# Fitting a minibinder to a LAGLIDADG homing endonuclease domain protein

The chemical problem at this site is to cover greasy and polar groups that lie side by side. Its helices and loops mix aliphatic and aromatic residues with lysines, serines and glutamines, so a binder must bury nonpolar surface without stranding charges or hydrogen-bonding groups. The target is a LAGLIDADG homing endonuclease domain-containing protein from Candidatus Shapirobacteria, possibly a single domain of it, and the binder is a helical protein of 73 residues.

Target sequence: MRIEIDQSGKVEDTNRKTVVALTNSKKFTVLINTREKRKLQEKFRLIGQPKIFVYYVFATLLYLVIKYSGNLKNKIYIDIEYTGQTKIIEKILFDLVGEKLLIEWIKVGKQSKSHDLGYKVFVGKLKADKVIDAKFIENLINKKTGGYLNSRLKLENRYSAPVIKRSVTNLKKKSRI

Starting binder: SEEEEIRVLAGFFRGFIFLKDIGLSTEEIFDFFISLADQNPGDPDSKMVLSTPEKRERFKEIMREAYEQYLAQ

Predicted complex (target, then binder):
């Protein structure tokens, strides 16, 4: 049985929970609710990149179900939800795992076992194996970035505009040559 | 306006710093921002600074210069 992962409830839809389900010989589900997604979305708005929130949260949910499976050497089939953004999702995921994985992005059908499992958790027919909050993801970011994510976000709001203004001015001077 | 452009670029720069901190290369970050702009052509921020090849090259030059200044602090 191949390792298969599917999402129920898009991360960017902050009016709905998100469930990621992994199926092979084992089954594992992770859930994040709407309130916690909104907290994270706000954090990413402060860095001026609210859409990075989507890919970081999705990659974290992938990390958790993959880590539970314990099999990092076999190919992992993941439902392609975010066409055109698979490279950033993989980069974040591989950083969280600590190594590269063999990933194939596919269209997972609604009749698949991973879809069935994820949907049952999403509608409340099954409990998720793990429920995470915004703090869990924030702690992962801080651990992977040397503890500076939240302090950098606060510090950089005042520094970024002056640095950009100088950069723009410098390039205007160069373009006159 | 120039002030509006500075605010938009500063937002992208904060994202650039964040993505650098999580381990992306400069080229991976540019590919991400450009891919996102291509997928969202109606987004006014991306349209302002990433909608044409000329804007994309200028954007890259600004981000590289700004990041070098940032590191020198």
């Amino acid at each position: 049985m191949r390792i298969e992962i599917d999402q129920s409830g898009k991360v960017e839809d902050t009016n709905r929970k998100t469930v990621v389900a992994l199926t092979n010989s084992k089954k594992f589900t992770v859930l994040i609710n709407t309130r916690e997604k909104r907290k994270l979305q706000e954090k990413f708005r402060l860095i001026g990149q609210p859409k990075i929130f989507v890919y970081y949260v999705f990659a974290t949910l992938l990390y958790l179900v993959i880590k539970y499976s314990g099999n990092l050497k076999n190919k992992i089939y993941i439902d392609i939800e975010y066409t055109g953004q698979t490279k950033i999702i993989e980069k974040i995921l591989f950083d969280l795992v600590g190594e590269k994985l063999l990933i194939e992005w596919i269209k997972v059908g609604k009749q698949s076992k991973s879809h069935d499992l994820g949907y049952k958790v999403f509608v409340g027919k099954l409990k998720a194996d793990k429920v995470i909050d915004a703090k869990f993801i924030e702690n992962l970011i801080n651990k992977k970035t040397g503890g500076y994510l939240n302090s950098r976000l606060k510090l950089e709001n005042r520094y970024s505009a002056p640095v950009i203004k100088r950069s723009v001015t410098n390039l205007k001077k160069k373009s006159r040559i | 306006s120039e002030e509006e452009e500075i605010r938009v670029l500063a937002g992208f720069f904060r994202g650039f710093i964040f993505l650098k901190d999580i381990g992306l290369s400069t080229e991976e970050i540019f590919d991400f921002f450009i891919s996102l702009a291509d997928q969202n052509p109606g987004d006014p921020d991306s349209k302002m600074v990433l909608s044409t090849p000329e804007k994309r090259e200028r954007f890259k030059e600004i981000m590289r210069e700004a990041y070098e200044q940032y590191l020198a602090q």

All structures here are computed models, and every binding outcome is a prediction drawn from them, with nothing measured. Each trial mutates the running best binder and is compared with it.

## 1. Positions 23, 28 and 32

Three mutations, G to Q at position 23, E to Y at position 28 and F to V at position 32, are expected to hurt greatly. The variant cannot be placed reliably on the target. In the starting binder, loop residue G23 grazes target K91, E28 forms a salt bridge with that lysine, and F32 rests against target I52, Y55, Q85 and I88. Losing the charge or the ring could matter, but the effects cannot be separated.

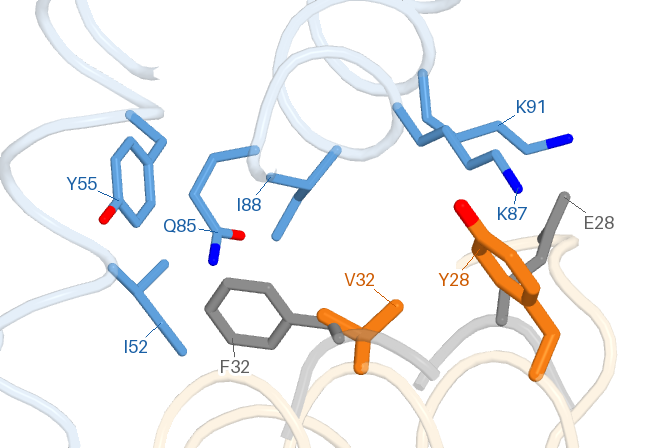
F to V at position 32 and E to Y at position 28, overlaid on the earlier pose near target I52, Y55, I88 and K91, with old side chains gray, new ones orange and target residues blue. Here and below, any dashes link polar atoms that lie close in one sampled model; only those that persist from model to model count as bonds in the text.

## 2. Position 21

D to K at position 21, in helix 1, is expected to help, and becomes part of the running best. The aspartate touches target T145 and pairs with R152. Lysine gives up that salt bridge but lies against both T145 and Y148, and binder I17 also reaches Y148. Covering the tyrosine with a long hydrocarbon stem plausibly outweighs the lost ion pair.

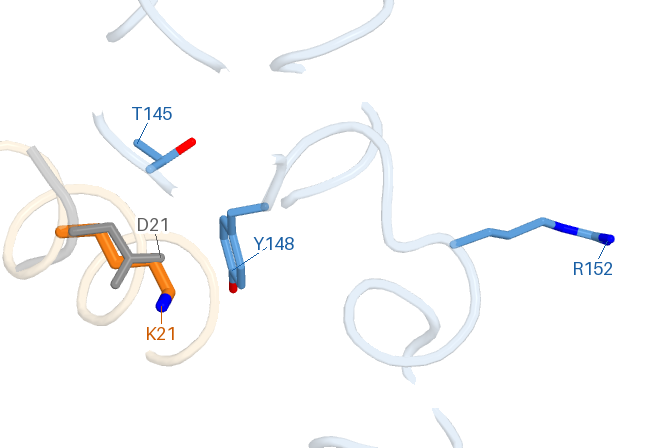
D to K at position 21, with target T145, Y148 and R152.

## 3. Position 65

The models expect E to D at position 65, in helix 4, to help, so it is carried forward. Glutamate hydrogen-bonds to target N170 and pairs with K174. Aspartate loses K174 but bonds to both S167 and N170, while binder Q69 gains a hydrogen bond to the target's V163 backbone. The shorter acid may fit these nearby polar groups better.

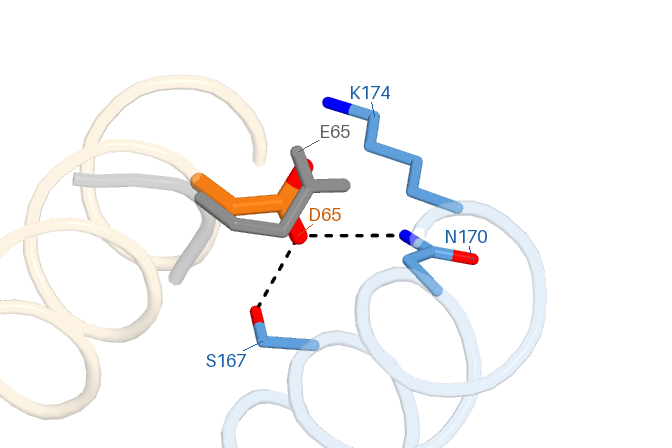
E to D at position 65, with target S167, N170 and K174.

## 4. Positions 13, 19 and 28

Combining F to M at position 13, L to E at position 19 and E to Q at position 28 is expected to hurt severely, and no dependable complex emerges. In the running best, F13 covers target S160 and I164, L19 touches I52, and E28 pairs with K91. Placing a charge beside I52 could be costly, though any of the three may contribute.

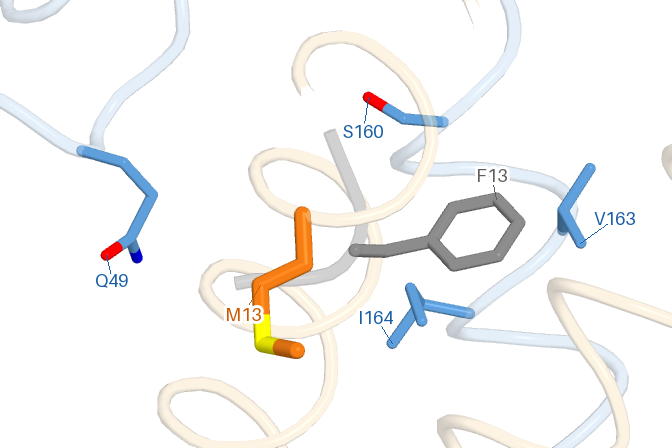
F to M at position 13, overlaid on the earlier pose near target S160, V163 and I164.

## 5. Positions 6, 22 and 62

I to D at position 6, I to M at position 22 and I to R at position 62 are together expected to hurt. Binder D6 largely loses the isoleucine's hold on target A161, I164 and K165. M22 exchanges target I92 for T145, and R62 leaves V168 and L171 to bond with the I164 backbone. Putting two charges on a largely nonpolar helix face is a possible cause.

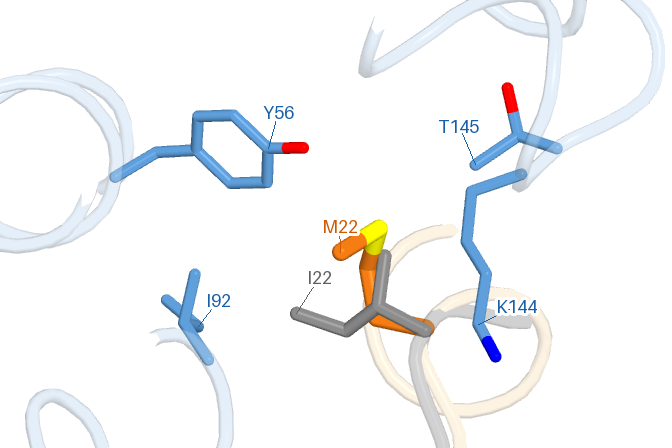
I to M at position 22, with target Y56, I92, K144 and T145.

## 6. Positions 12, 13 and 62

The set of F to L at position 12, F to H at position 13 and I to V at position 62 is expected to hurt. Binder L12 retreats from target Q49, H13 trades S160 for V163, and V62 trades V168 for I164. Each replacement is smaller, which may reduce the buried surface, but this trial singles out none.

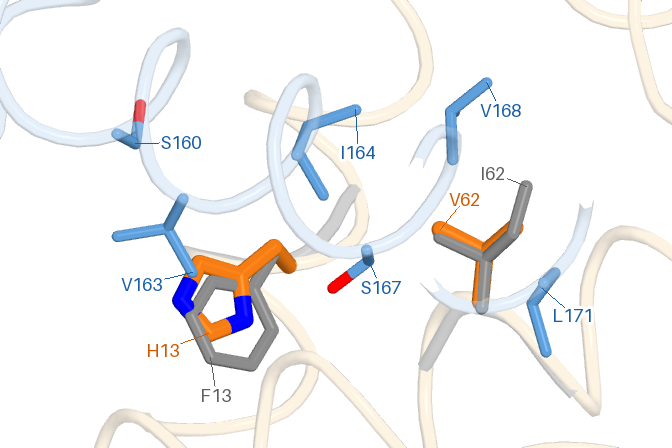
I to V at position 62 and F to H at position 13, with target S160, V163, I164, V168 and L171.

## 7. Position 2

E to L at position 2 is expected to make little difference, and the running best stands. The salt bridge to target K172 gives way to a glancing contact with V168, suggesting that this ion pair near the binder's N-terminus contributes little.

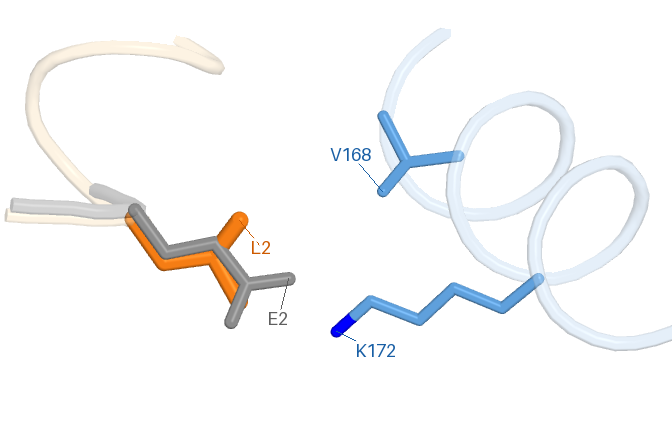
E to L at position 2, with target V168 and K172.

## 8. Position 14

R to F at position 14, in helix 1, is expected to hurt badly. Arginine hydrogen-bonds to target N157, S160 and the backbone of I47. Phenylalanine touches I47, Y148 and R152 and keeps a main-chain bond to Y148, but its ring cannot replace the other hydrogen bonds. Their loss probably explains the penalty.

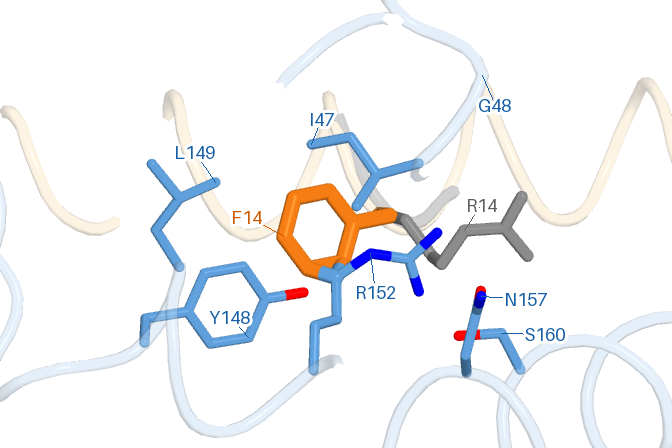
R to F at position 14, with target I47, Y148, R152, N157 and S160.

## 9. Position 12

Alone, F to L at position 12 is expected neither to help nor to hurt, and is not kept. Contact with target Q49 fades, while binder E28 and I62 settle against target K91 and I164, respectively. The loss in trial 6 therefore probably involves position 13, position 62 or both.

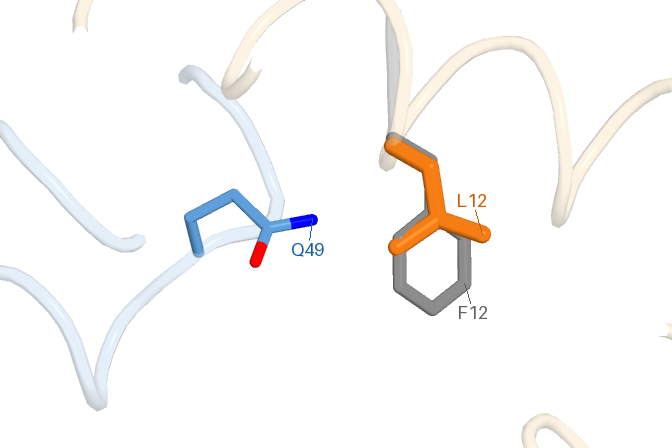
F to L at position 12, with target Q49.

## 10. Position 24

L to Y at position 24, in the loop after helix 1, is expected to hurt greatly. Tyrosine retains leucine's contacts with target I88 and K91 and adds hydrogen bonds to the I88 and I92 backbone. However, binder R14 loses its bond to target I47, and binder F18 loses T145 and L149. The larger ring may push helix 1 out of position.

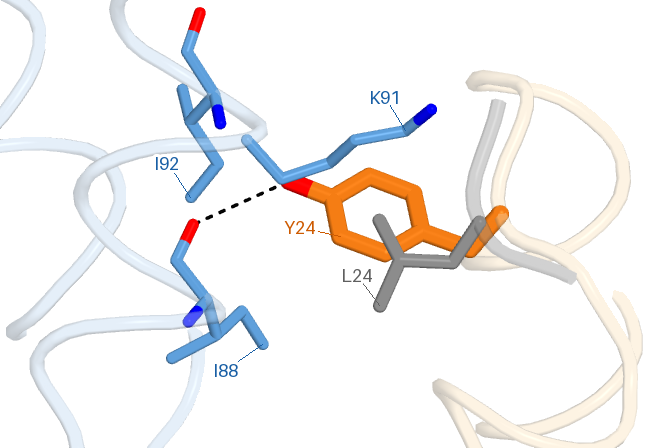
L to Y at position 24, with target I88, K91 and I92.

## 11. Positions 6, 19 and 35

Jointly, I to F at position 6, L to W at position 19 and S to T at position 35 are expected to help, and all three enter the running best. Binder W19 spans target I52, I88 and I92, where leucine reaches only I52. F6 narrows its contacts to target K165, and T35 lies against G84 and Q85 without serine's hydrogen bonds. Fuller coverage of the isoleucines is an attractive explanation, but credit belongs to the set.

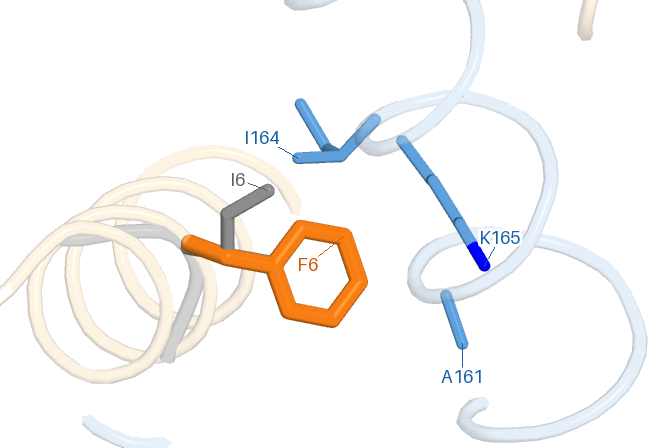
I to F at position 6, with target A161, I164 and K165.

## 12. Position 21

K to V at position 21 is expected to hurt sharply. Valine keeps target T145 but misses Y148, and binder F18 again loses T145 and L149. Both aspartate and valine fall short of the tyrosine, which suggests that lysine's length matters.

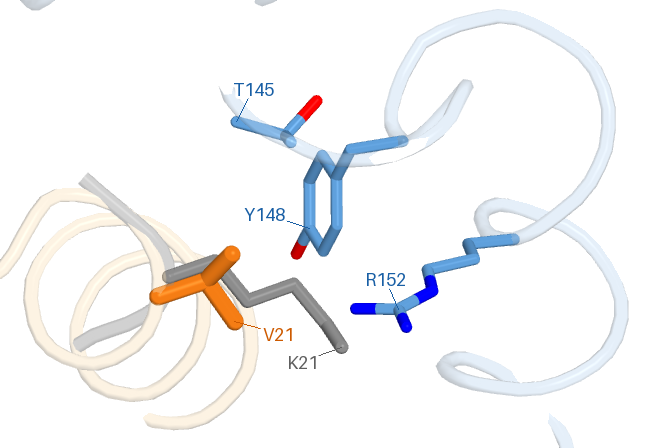
K to V at position 21, with target T145, Y148 and R152.

## 13. Positions 17, 35 and 36

The predictions expect I to L at position 17, T to S at position 35 and L to Q at position 36 to hurt in combination. Binder L17 has no stable contact in place of target Y148, and Q36 only brushes K51 and Y55, which leucine covers. S35 regains a hydrogen bond to the target's G84 backbone. Thinner nonpolar packing may be responsible, though no mutation is isolated.

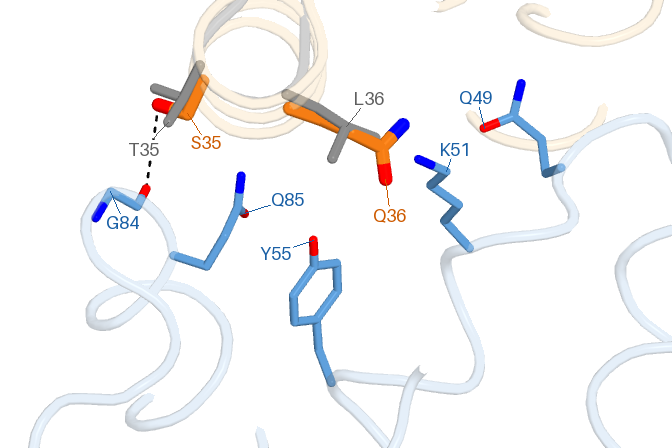
L to Q at position 36 and T to S at position 35, with target K51, Y55, G84 and Q85.

## 14. Position 22

I to F at position 22, at the end of helix 1, is expected to hurt heavily. The ring keeps target Y56 and K144 and swaps T145 for I92. Binder F18 loses target L149, and the more distant F32 and Q69 each lose a hydrogen bond. The extra bulk may disturb how the whole binder sits.

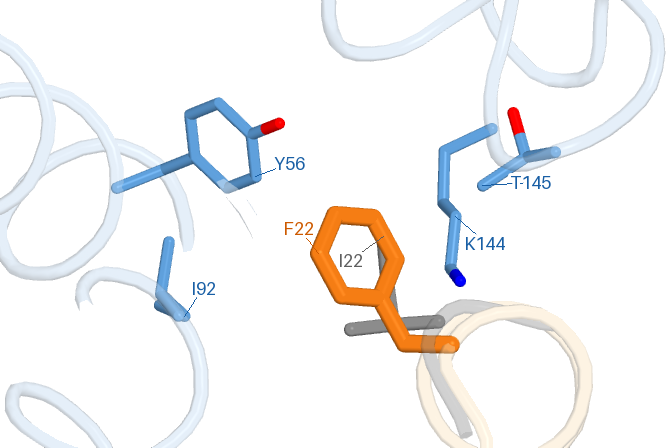
I to F at position 22, with target Y56, I92, K144 and T145.

## 15. Position 22

No appreciable change is expected from I to V at position 22, so isoleucine stays. Valine retains target Y56 but releases K144 and T145. This position apparently tolerates a smaller side chain more readily than a large ring.

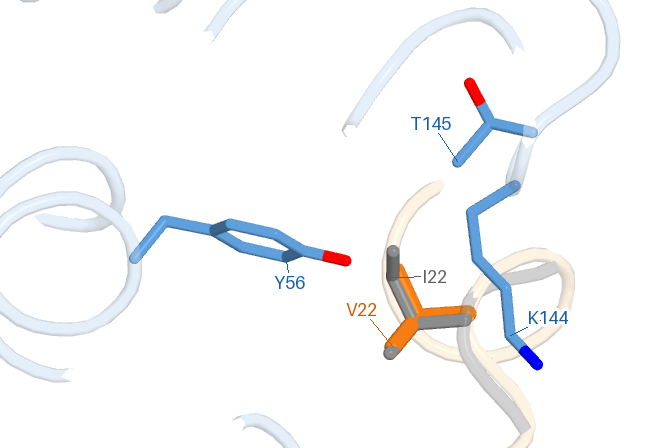
I to V at position 22, with target Y56, K144 and T145.

## 16. Positions 13, 24 and 61

F to Y at position 13, L to Q at position 24 and E to M at position 61 are expected to hurt greatly as a group. Binder Y13 adds target S160 to V163 and I164, Q24 still meets I88 and K91, and M61 still meets L171. Binder T35 loses target Q85, but these modest changes do not explain so large a drop.

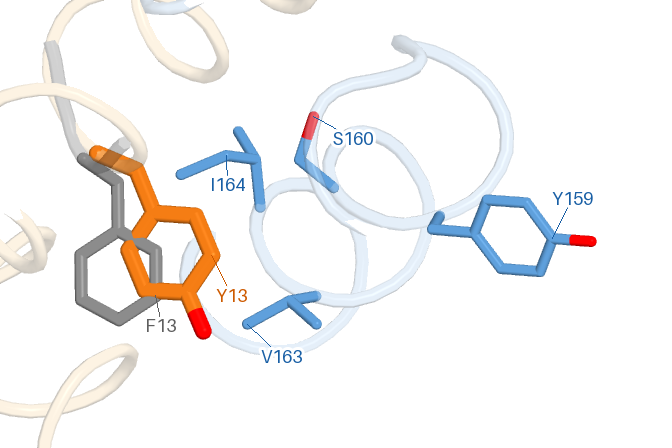
F to Y at position 13, with target Y159, S160, V163 and I164.

## What this target wants from a binder

The best design overall comes from trial 11 and carries F6, W19, K21, T35 and D65. It is predicted to bind far better than the starting binder, with a confidently modelled interface.

Final binder: SEEEEFRVLAGFFRGFIFWKKIGLSTEEIFDFFITLADQNPGDPDSKMVLSTPEKRERFKEIMRDAYEQYLAQ

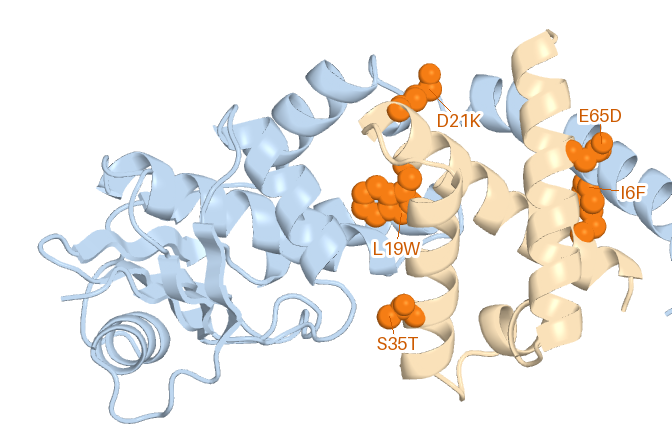
The whole final complex, with the target pale blue, the binder pale orange and side chains that differ from the start as orange spheres.

The predictions favor a nonpolar core of binder F18, W19 and F32 around target I52, with F18 also reaching F44, Y56 and L149. F18 is never mutated, and positions 19 and 32 change only in groups, so their individual importance is inferred. The same caution applies to binder F13 and I62 along the target's V163 to L171 stretch, and to L36 against Y55.

Single mutations give firmer guidance. The models favor arginine at binder position 14 for its hydrogen bonds, lysine at 21 to reach target Y148, and aspartate at 65 beside target S167. They prefer compact aliphatic residues at 22 and 24, while positions 2 and 12 each tolerate leucine.

The changes they disfavor are aromatic rings at positions 14, 22 and 24, a short side chain at 21 and, less certainly, charges on the nonpolar patches. An added hydrogen bond or salt bridge is no assurance of better predicted binding, especially if it comes at the expense of neighboring packing.